# RsfS and a nanobody: a walk through the substitutions

The target is the ribosomal silencing factor RsfS from Actinomycetota, possibly a single domain of it, and the binder is a nanobody; residues are numbered sequentially along each chain.

Target sequence: MTSRASLDNLPQLLLAAAQGAADLQATDLLALDVGDVLGITDWFLVASSSNTRQVRRVAEEVEVAVKGAGGDGPLRIEGMEDARWILLDFGMFVVHIFHDETRSFYDIERLWSDVPKISFDADGNPIS

Starting nanobody: EVQLVESGGGLVQAGGSLRLSCVASGINISFNAMAWYRQPPGNERDWVATIFGRFTEYADSVKGRFTVSRDNAKNTLYLQMNSLEPEDTATYYCWDLPNRIWGQGTLVTVSS

Every structure described here, and every gain, loss or neutral effect, is a computational estimate, not a laboratory measurement.

1. The first candidate carries P98L + R100Q, two substitutions in CDR3, and the template is the starting nanobody. There, P98 packs against the target's W85, while R100 forms a salt bridge with the target's D82 but also sits near the like-charged R84. By the score, the pair is superior to the template by a wide margin, so both substitutions are carried forward. In the new model L98 reaches E78, W85 and L87 on the target, whereas Q100 has only a marginal contact with D82. Elsewhere on the binder, N72 gains a hydrogen bond to the backbone of the target's L38, and N32 trades its hydrogen bond with E78 for packing on W85. A plausible reason is the broader hydrophobic contact at 98, but the two changes arrive together and neither can be given the credit.

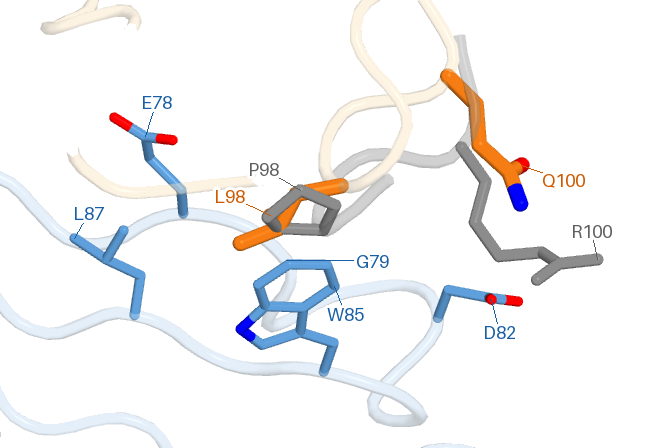
P98L + R100Q, with the old side chains in gray, the new ones in orange and the target's E78, G79, D82, W85 and L87 in blue. In every panel, a dashed line is a polar contact in that particular model; the description keeps to bonds found in a majority of the models.

2. Next comes F52G + F55L, both in CDR2. In the template, F52 lies against the target's W85, L111 and W112, and F55 against L111. This candidate is predicted to bind more tightly or more weakly depending on how much those two aromatic rings matter, and the answer is more weakly; the template stays. G52 keeps only a slight contact with L111, while L55 still packs on L111 and adds R110. The binder's E57 gains a salt bridge with the target's R110, which evidently does not compensate in the prediction. Glycine has no side chain to fill the space of a phenylalanine, and that probably contributes, though the pair is not separated here.

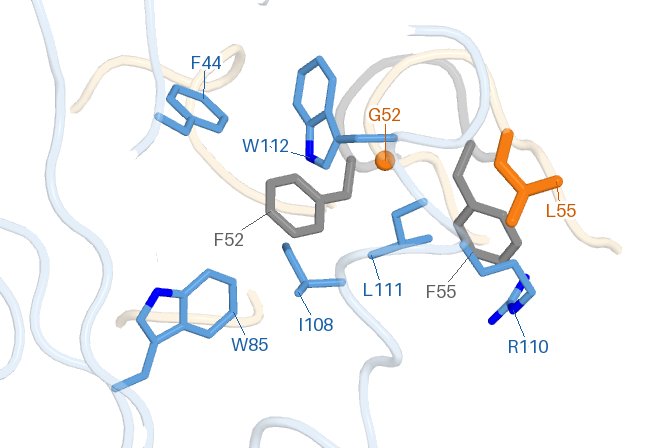
F52G + F55L beside the target's F44, W85, I108, R110, L111 and W112.

3. Between those two phenylalanines sits G53, also in CDR2, and the third candidate is G53F. The glycine makes only a faint contact with the target's W112. With phenylalanine in its place, predicted affinity is lower, and the template does not change. Yet the new ring finds plenty to touch: V34, V37, L38 and V115 on the target, all hydrophobic. The contacts alone do not explain the loss. It is a useful reminder that more buried-looking neighbors need not mean a better predicted binder.

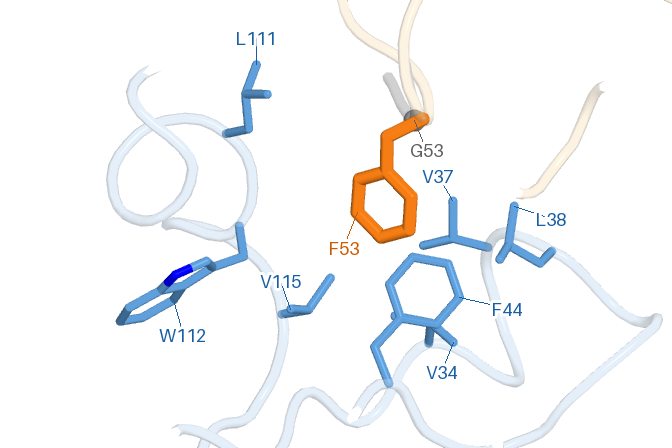
G53F beside the target's V34, V37, L38, F44, L111, W112 and V115.

4. Moving to CDR1, the fourth candidate is A33P. In the template A33 is a small residue that only grazes the target's W85 and Y106. The substitution is predicted to be advantageous, and P33 joins the template. The proline now packs properly on W85. Around it, the binder's F52 shifts its contacts, gaining F44 and I108 and giving up W85, and N72 adds packing on the target's I40. Proline offers more nonpolar surface than alanine, which may suit the aromatic face of W85.

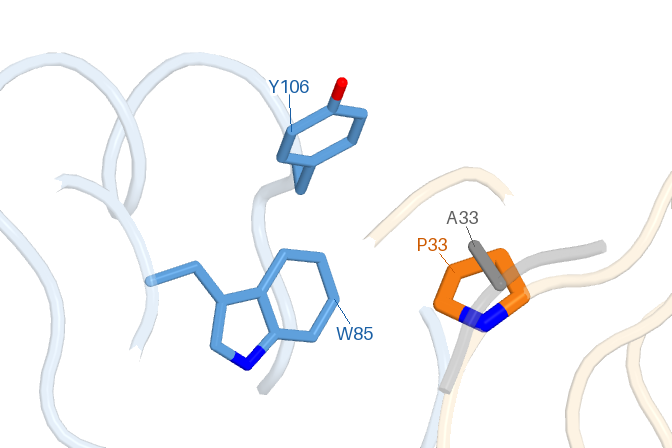
A33P beside the target's W85 and Y106.

5. Back in CDR2, the fifth candidate is F52I. F52 now packs on the target's F44, I108, L111 and W112, a largely aromatic and aliphatic patch. The substitution is predicted to be strongly damaging, and the template keeps its phenylalanine. The model cannot place the isoleucine candidate reliably, so there are no new contacts to discuss. Isoleucine is hydrophobic too, which suggests that greasiness alone is not enough here and that the size or aromaticity of the ring matters.

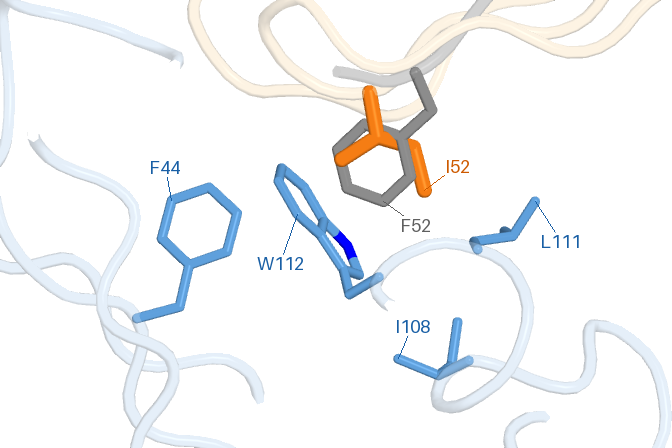
F52I beside the target's F44, I108, L111 and W112.

6. The sixth candidate is L97V in CDR3. L97 packs on the target's W85 and Y106 in the template. This substitution is predicted to be tolerated: the score is essentially level, and the template remains as it was. V97 keeps its contact with Y106 and loses the one with W85. Valine is shorter but still hydrophobic, so a modest trim at this position seems to cost little.

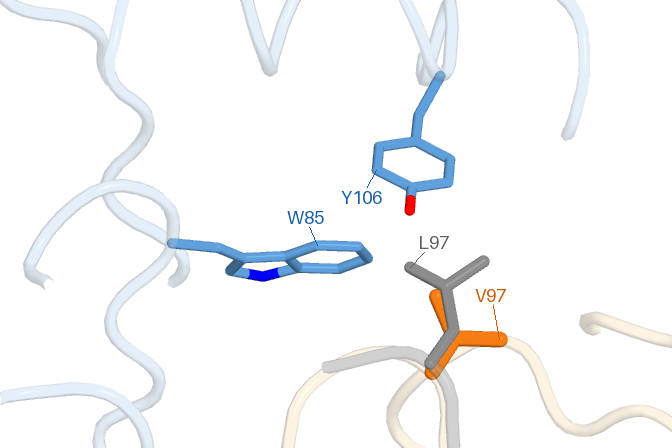
L97V beside the target's W85 and Y106.

7. The seventh candidate, G53R + L97I, returns to two positions already met. In the template G53 has slight contacts with the target's V37 and W112, and L97 packs on W85 and Y106. Together the substitutions are expected to hurt badly, and neither is kept. No trustworthy placement emerges from the model, so the new contacts are unknown. Given that valine is tolerated at 97, the arginine may be the heavier burden, since a long charged chain fits poorly beside V37 and W112; but the pair was never split, and that remains a guess.

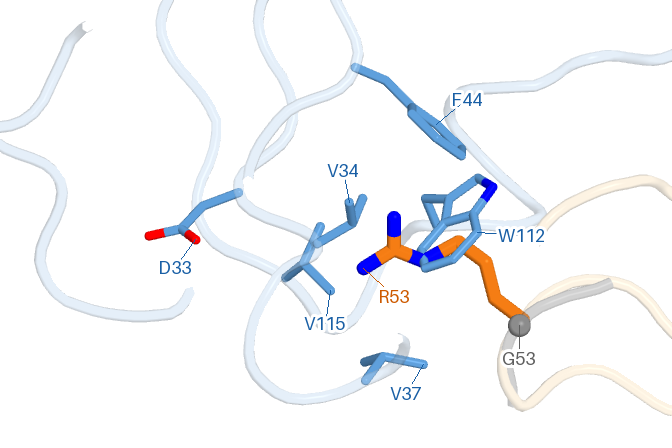
G53R laid onto the earlier design's pose, beside the target's D33, V34, V37, F44, W112 and V115.

8. In CDR1, the eighth candidate is F31Y, which adds a single hydroxyl group. F31 has the richest set of neighbors so far: L38, I40, T41, F44, D89 and V94 on the target. By the score the tyrosine is inferior, and the template keeps F31. Strikingly, Y31 touches exactly the same six residues. The one recorded loss is elsewhere, where the binder's F52 no longer packs on I108. The likely reason is the added polarity in surroundings that are mostly hydrophobic.

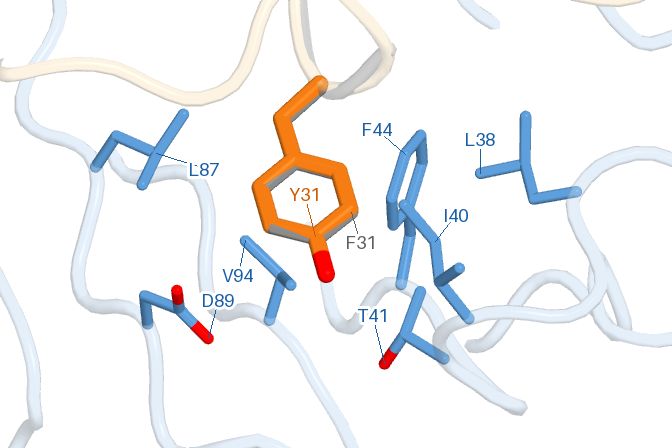
F31Y beside the target's L38, I40, T41, F44, L87, D89 and V94.

9. The ninth candidate asks a harsher question of the same position, with F31R. The template's phenylalanine still makes those six contacts. Here predicted affinity is far lower, and the substitution is dropped. The model offers no dependable pose for the arginine. A positive charge in place of an aromatic ring would be expected to sit badly among L38, I40, F44 and V94, even with D89 nearby, and this is in keeping with the smaller penalty for tyrosine.

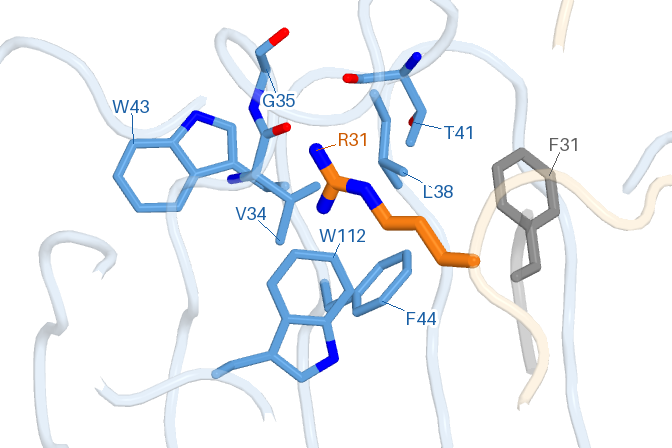
F31R laid onto the earlier design's pose, beside the target's V34, G35, L38, T41, W43, F44 and W112.

10. The tenth candidate is L98W, in CDR3. L98 packs on the target's E78, W85 and L87. The tryptophan is predicted to bind much more weakly, and the template stands. W98 holds on to W85 but leaves E78 and L87, turning instead to H96, F98, Y106 and I108. That is a longer list of partners than leucine has, so the number of contacts does not account for the result. Tryptophan is much larger than leucine, and its bulk may be too much for this spot.

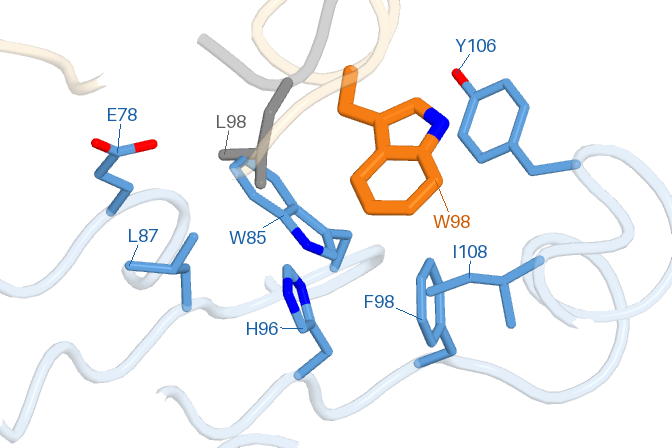
L98W beside the target's E78, W85, L87, H96, F98, Y106 and I108.

11. The eleventh candidate keeps the size and changes the shape: L98I. The starting contacts are the same three, E78, W85 and L87. Even so, the substitution is predicted to be severely damaging, and leucine stays. I98 keeps all three contacts. The differences lie around it: N32 stops packing on the target's W85, and N72 loses both its hydrogen bond to the backbone of L38 and its packing on I40, while F52 regains W85. Since the two side chains are equally hydrophobic, the different branching may disturb the neighboring contacts, though these changes hardly explain so large a drop.

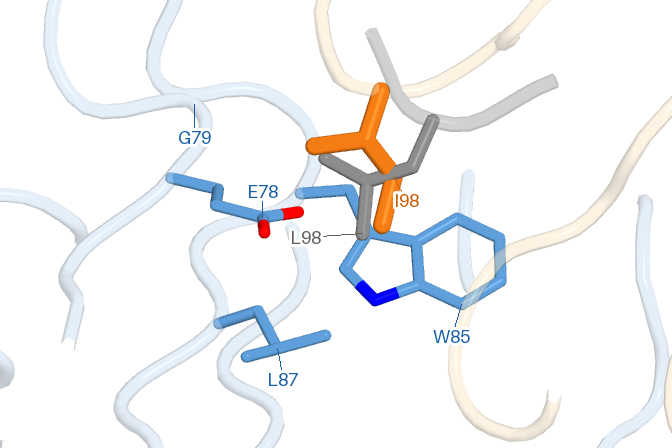
L98I beside the target's E78, G79, W85 and L87.

12. For the twelfth candidate we return to CDR1, with N32R. In the template, N32 packs on the target's W85. The arginine is superior by the score, and it enters the template. R32 forms a salt bridge with the target's E78, giving up the packing on W85, and the binder's I27 loses its own contact with E78. The simplest reading is charge: a positive side chain meets a negative one, in a region where the binder's D96 also sits close to E78 with the same negative sign.

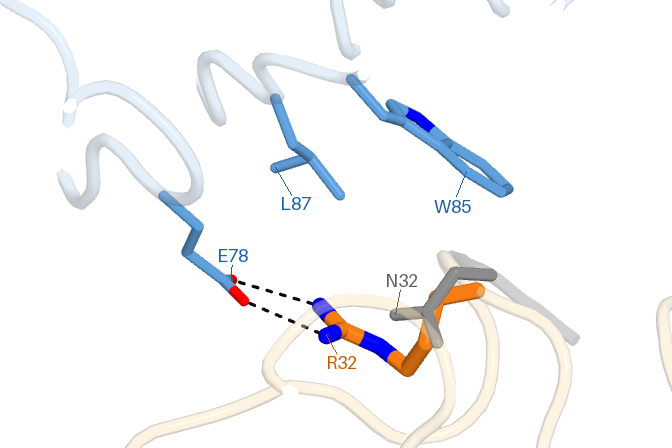
N32R beside the target's E78, W85 and L87.

13. The thirteenth candidate is L98Y. Once more L98 starts out packed on E78, W85 and L87. The tyrosine is far inferior by the score, and the template is unchanged. Y98 makes hydrogen bonds to the target's backbone at E78, G79 and W85 and still packs on E78 and W85, but its contact with L87 is gone. The neighboring L97 also loses Y106. The new polar contacts evidently do not make up for what changes; a larger, more polar side chain seems ill suited here.

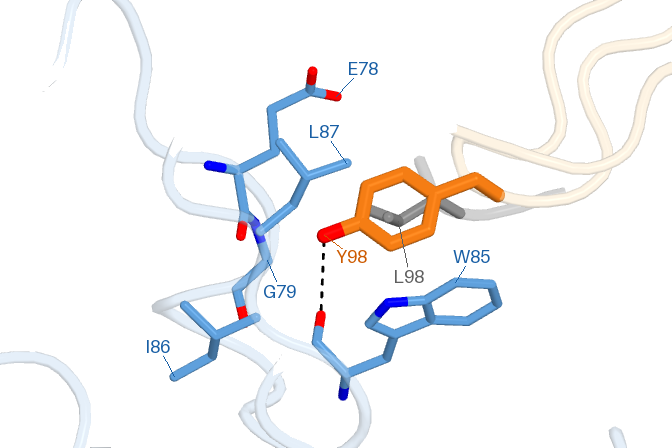
L98Y beside the target's E78, G79, W85, I86 and L87.

14. The fourteenth candidate is P33K, at the CDR1 position where proline now packs on the target's W85. Lysine there is expected to hurt, and by a large margin, so P33 remains. K33 packs on the target's Y106 instead of W85, while the binder's R32 picks up packing on W85. The probable cause is the swap of a compact nonpolar residue for a long, charged one beside an aromatic surface.

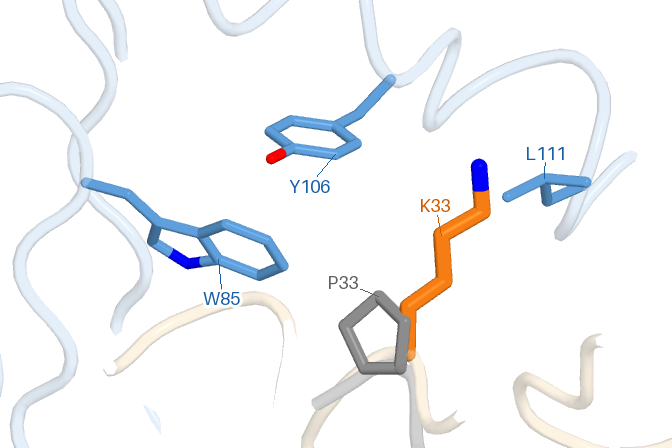
P33K beside the target's W85, Y106 and L111.

15. The fifteenth candidate combines F52Y in CDR2 with L98R in CDR3. In the template F52 packs on the target's F44, I108 and W112, and L98 on E78, W85 and L87. Predicted affinity is lower, and the template holds. On paper the new contacts look generous. Y52 keeps its three partners, adds L111 and hydrogen-bonds to W112; R98 forms a salt bridge with E78 and a hydrogen bond to the backbone of W85. But R98 no longer packs on L87, and L97 loses its packing on Y106, keeping only a hydrogen bond from its backbone. Charge in place of a hydrophobic side chain at 98 may be to blame, although the pair leaves the share of each substitution open.

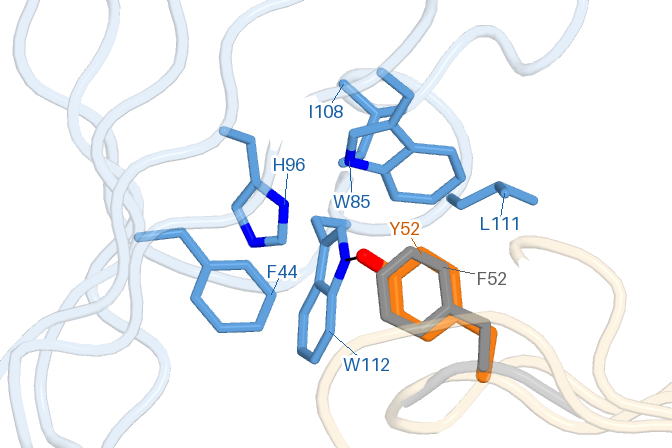
F52Y beside the target's F44, W85, H96, I108, L111 and W112.

16. The sixteenth candidate is F31R + R54D. F31 still packs on L38, I40, T41, F44, D89 and V94, and R54, in CDR2, packs on the target's V37 and forms a salt bridge with D114. The combination is predicted to be highly damaging, and the template is kept. Again the model gives no reliable pose. F31R was already very costly alone, so R54D cannot be judged separately, though placing a negative charge near D114 would be expected to replace attraction with repulsion.

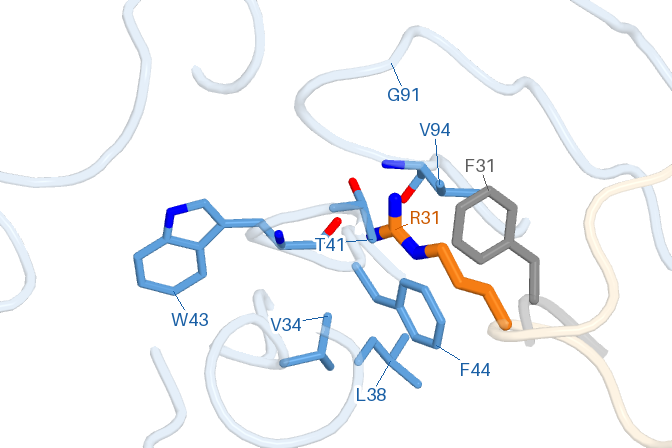
F31R laid onto the earlier design's pose, beside the target's V34, L38, T41, W43, F44, G91 and V94.

The overall best is therefore the candidate from paragraph 12, which carries N32R, A33P, P98L and R100Q. Its predicted affinity is far higher than that of the starting nanobody, and its interface is modelled with confidence.

Final nanobody: EVQLVESGGGLVQAGGSLRLSCVASGINISFRPMAWYRQPPGNERDWVATIFGRFTEYADSVKGRFTVSRDNAKNTLYLQMNSLEPEDTATYYCWDLLNQIWGQGTLVTVSS

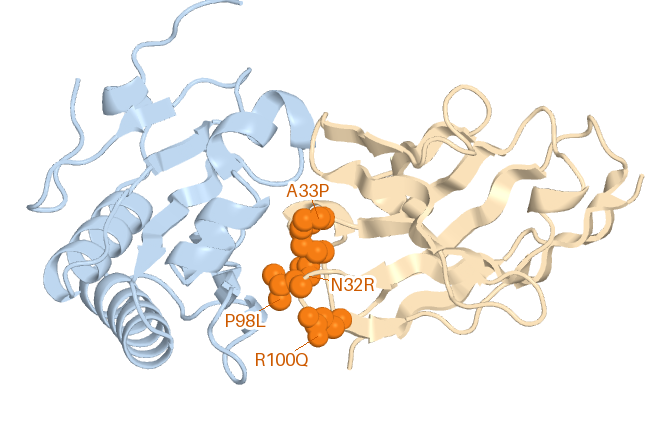
The whole final complex, with the target in pale blue, the binder in pale orange and the side chains that differ from the start as orange spheres.

So what does this target want from a binder? The predictions favor an aromatic, nonpolar side chain at binder position 31, set among the target's L38, I40, F44 and V94: tyrosine costs something, arginine a great deal. At 52 they favor phenylalanine against F44, I108 and W112. Isoleucine alone is strongly disfavored; glycine and tyrosine also fare worse, but only in company with other changes. Position 98 wants leucine, in contact with E78, W85 and L87. Isoleucine, tryptophan and tyrosine all fall far behind, arginine loses in a pair, and the advantage over the original proline is not isolated from R100Q.

At 33, a compact nonpolar residue suits W85, with proline ahead of alanine and lysine far behind. At 32, arginine is favored for its opposite charge to E78. Position 97 accepts valine as well as leucine, so it looks more forgiving, while 53 is best left as glycine, at least in preference to phenylalanine. R54, with its salt bridge to D114, is worth keeping on charge grounds, but no substitution tests it alone.

The things to avoid are charge in the hydrophobic spots at 31 and 33, and the assumption that extra contacts guarantee a gain. At 53 and 98, side chains with more partners or new hydrogen bonds still score worse.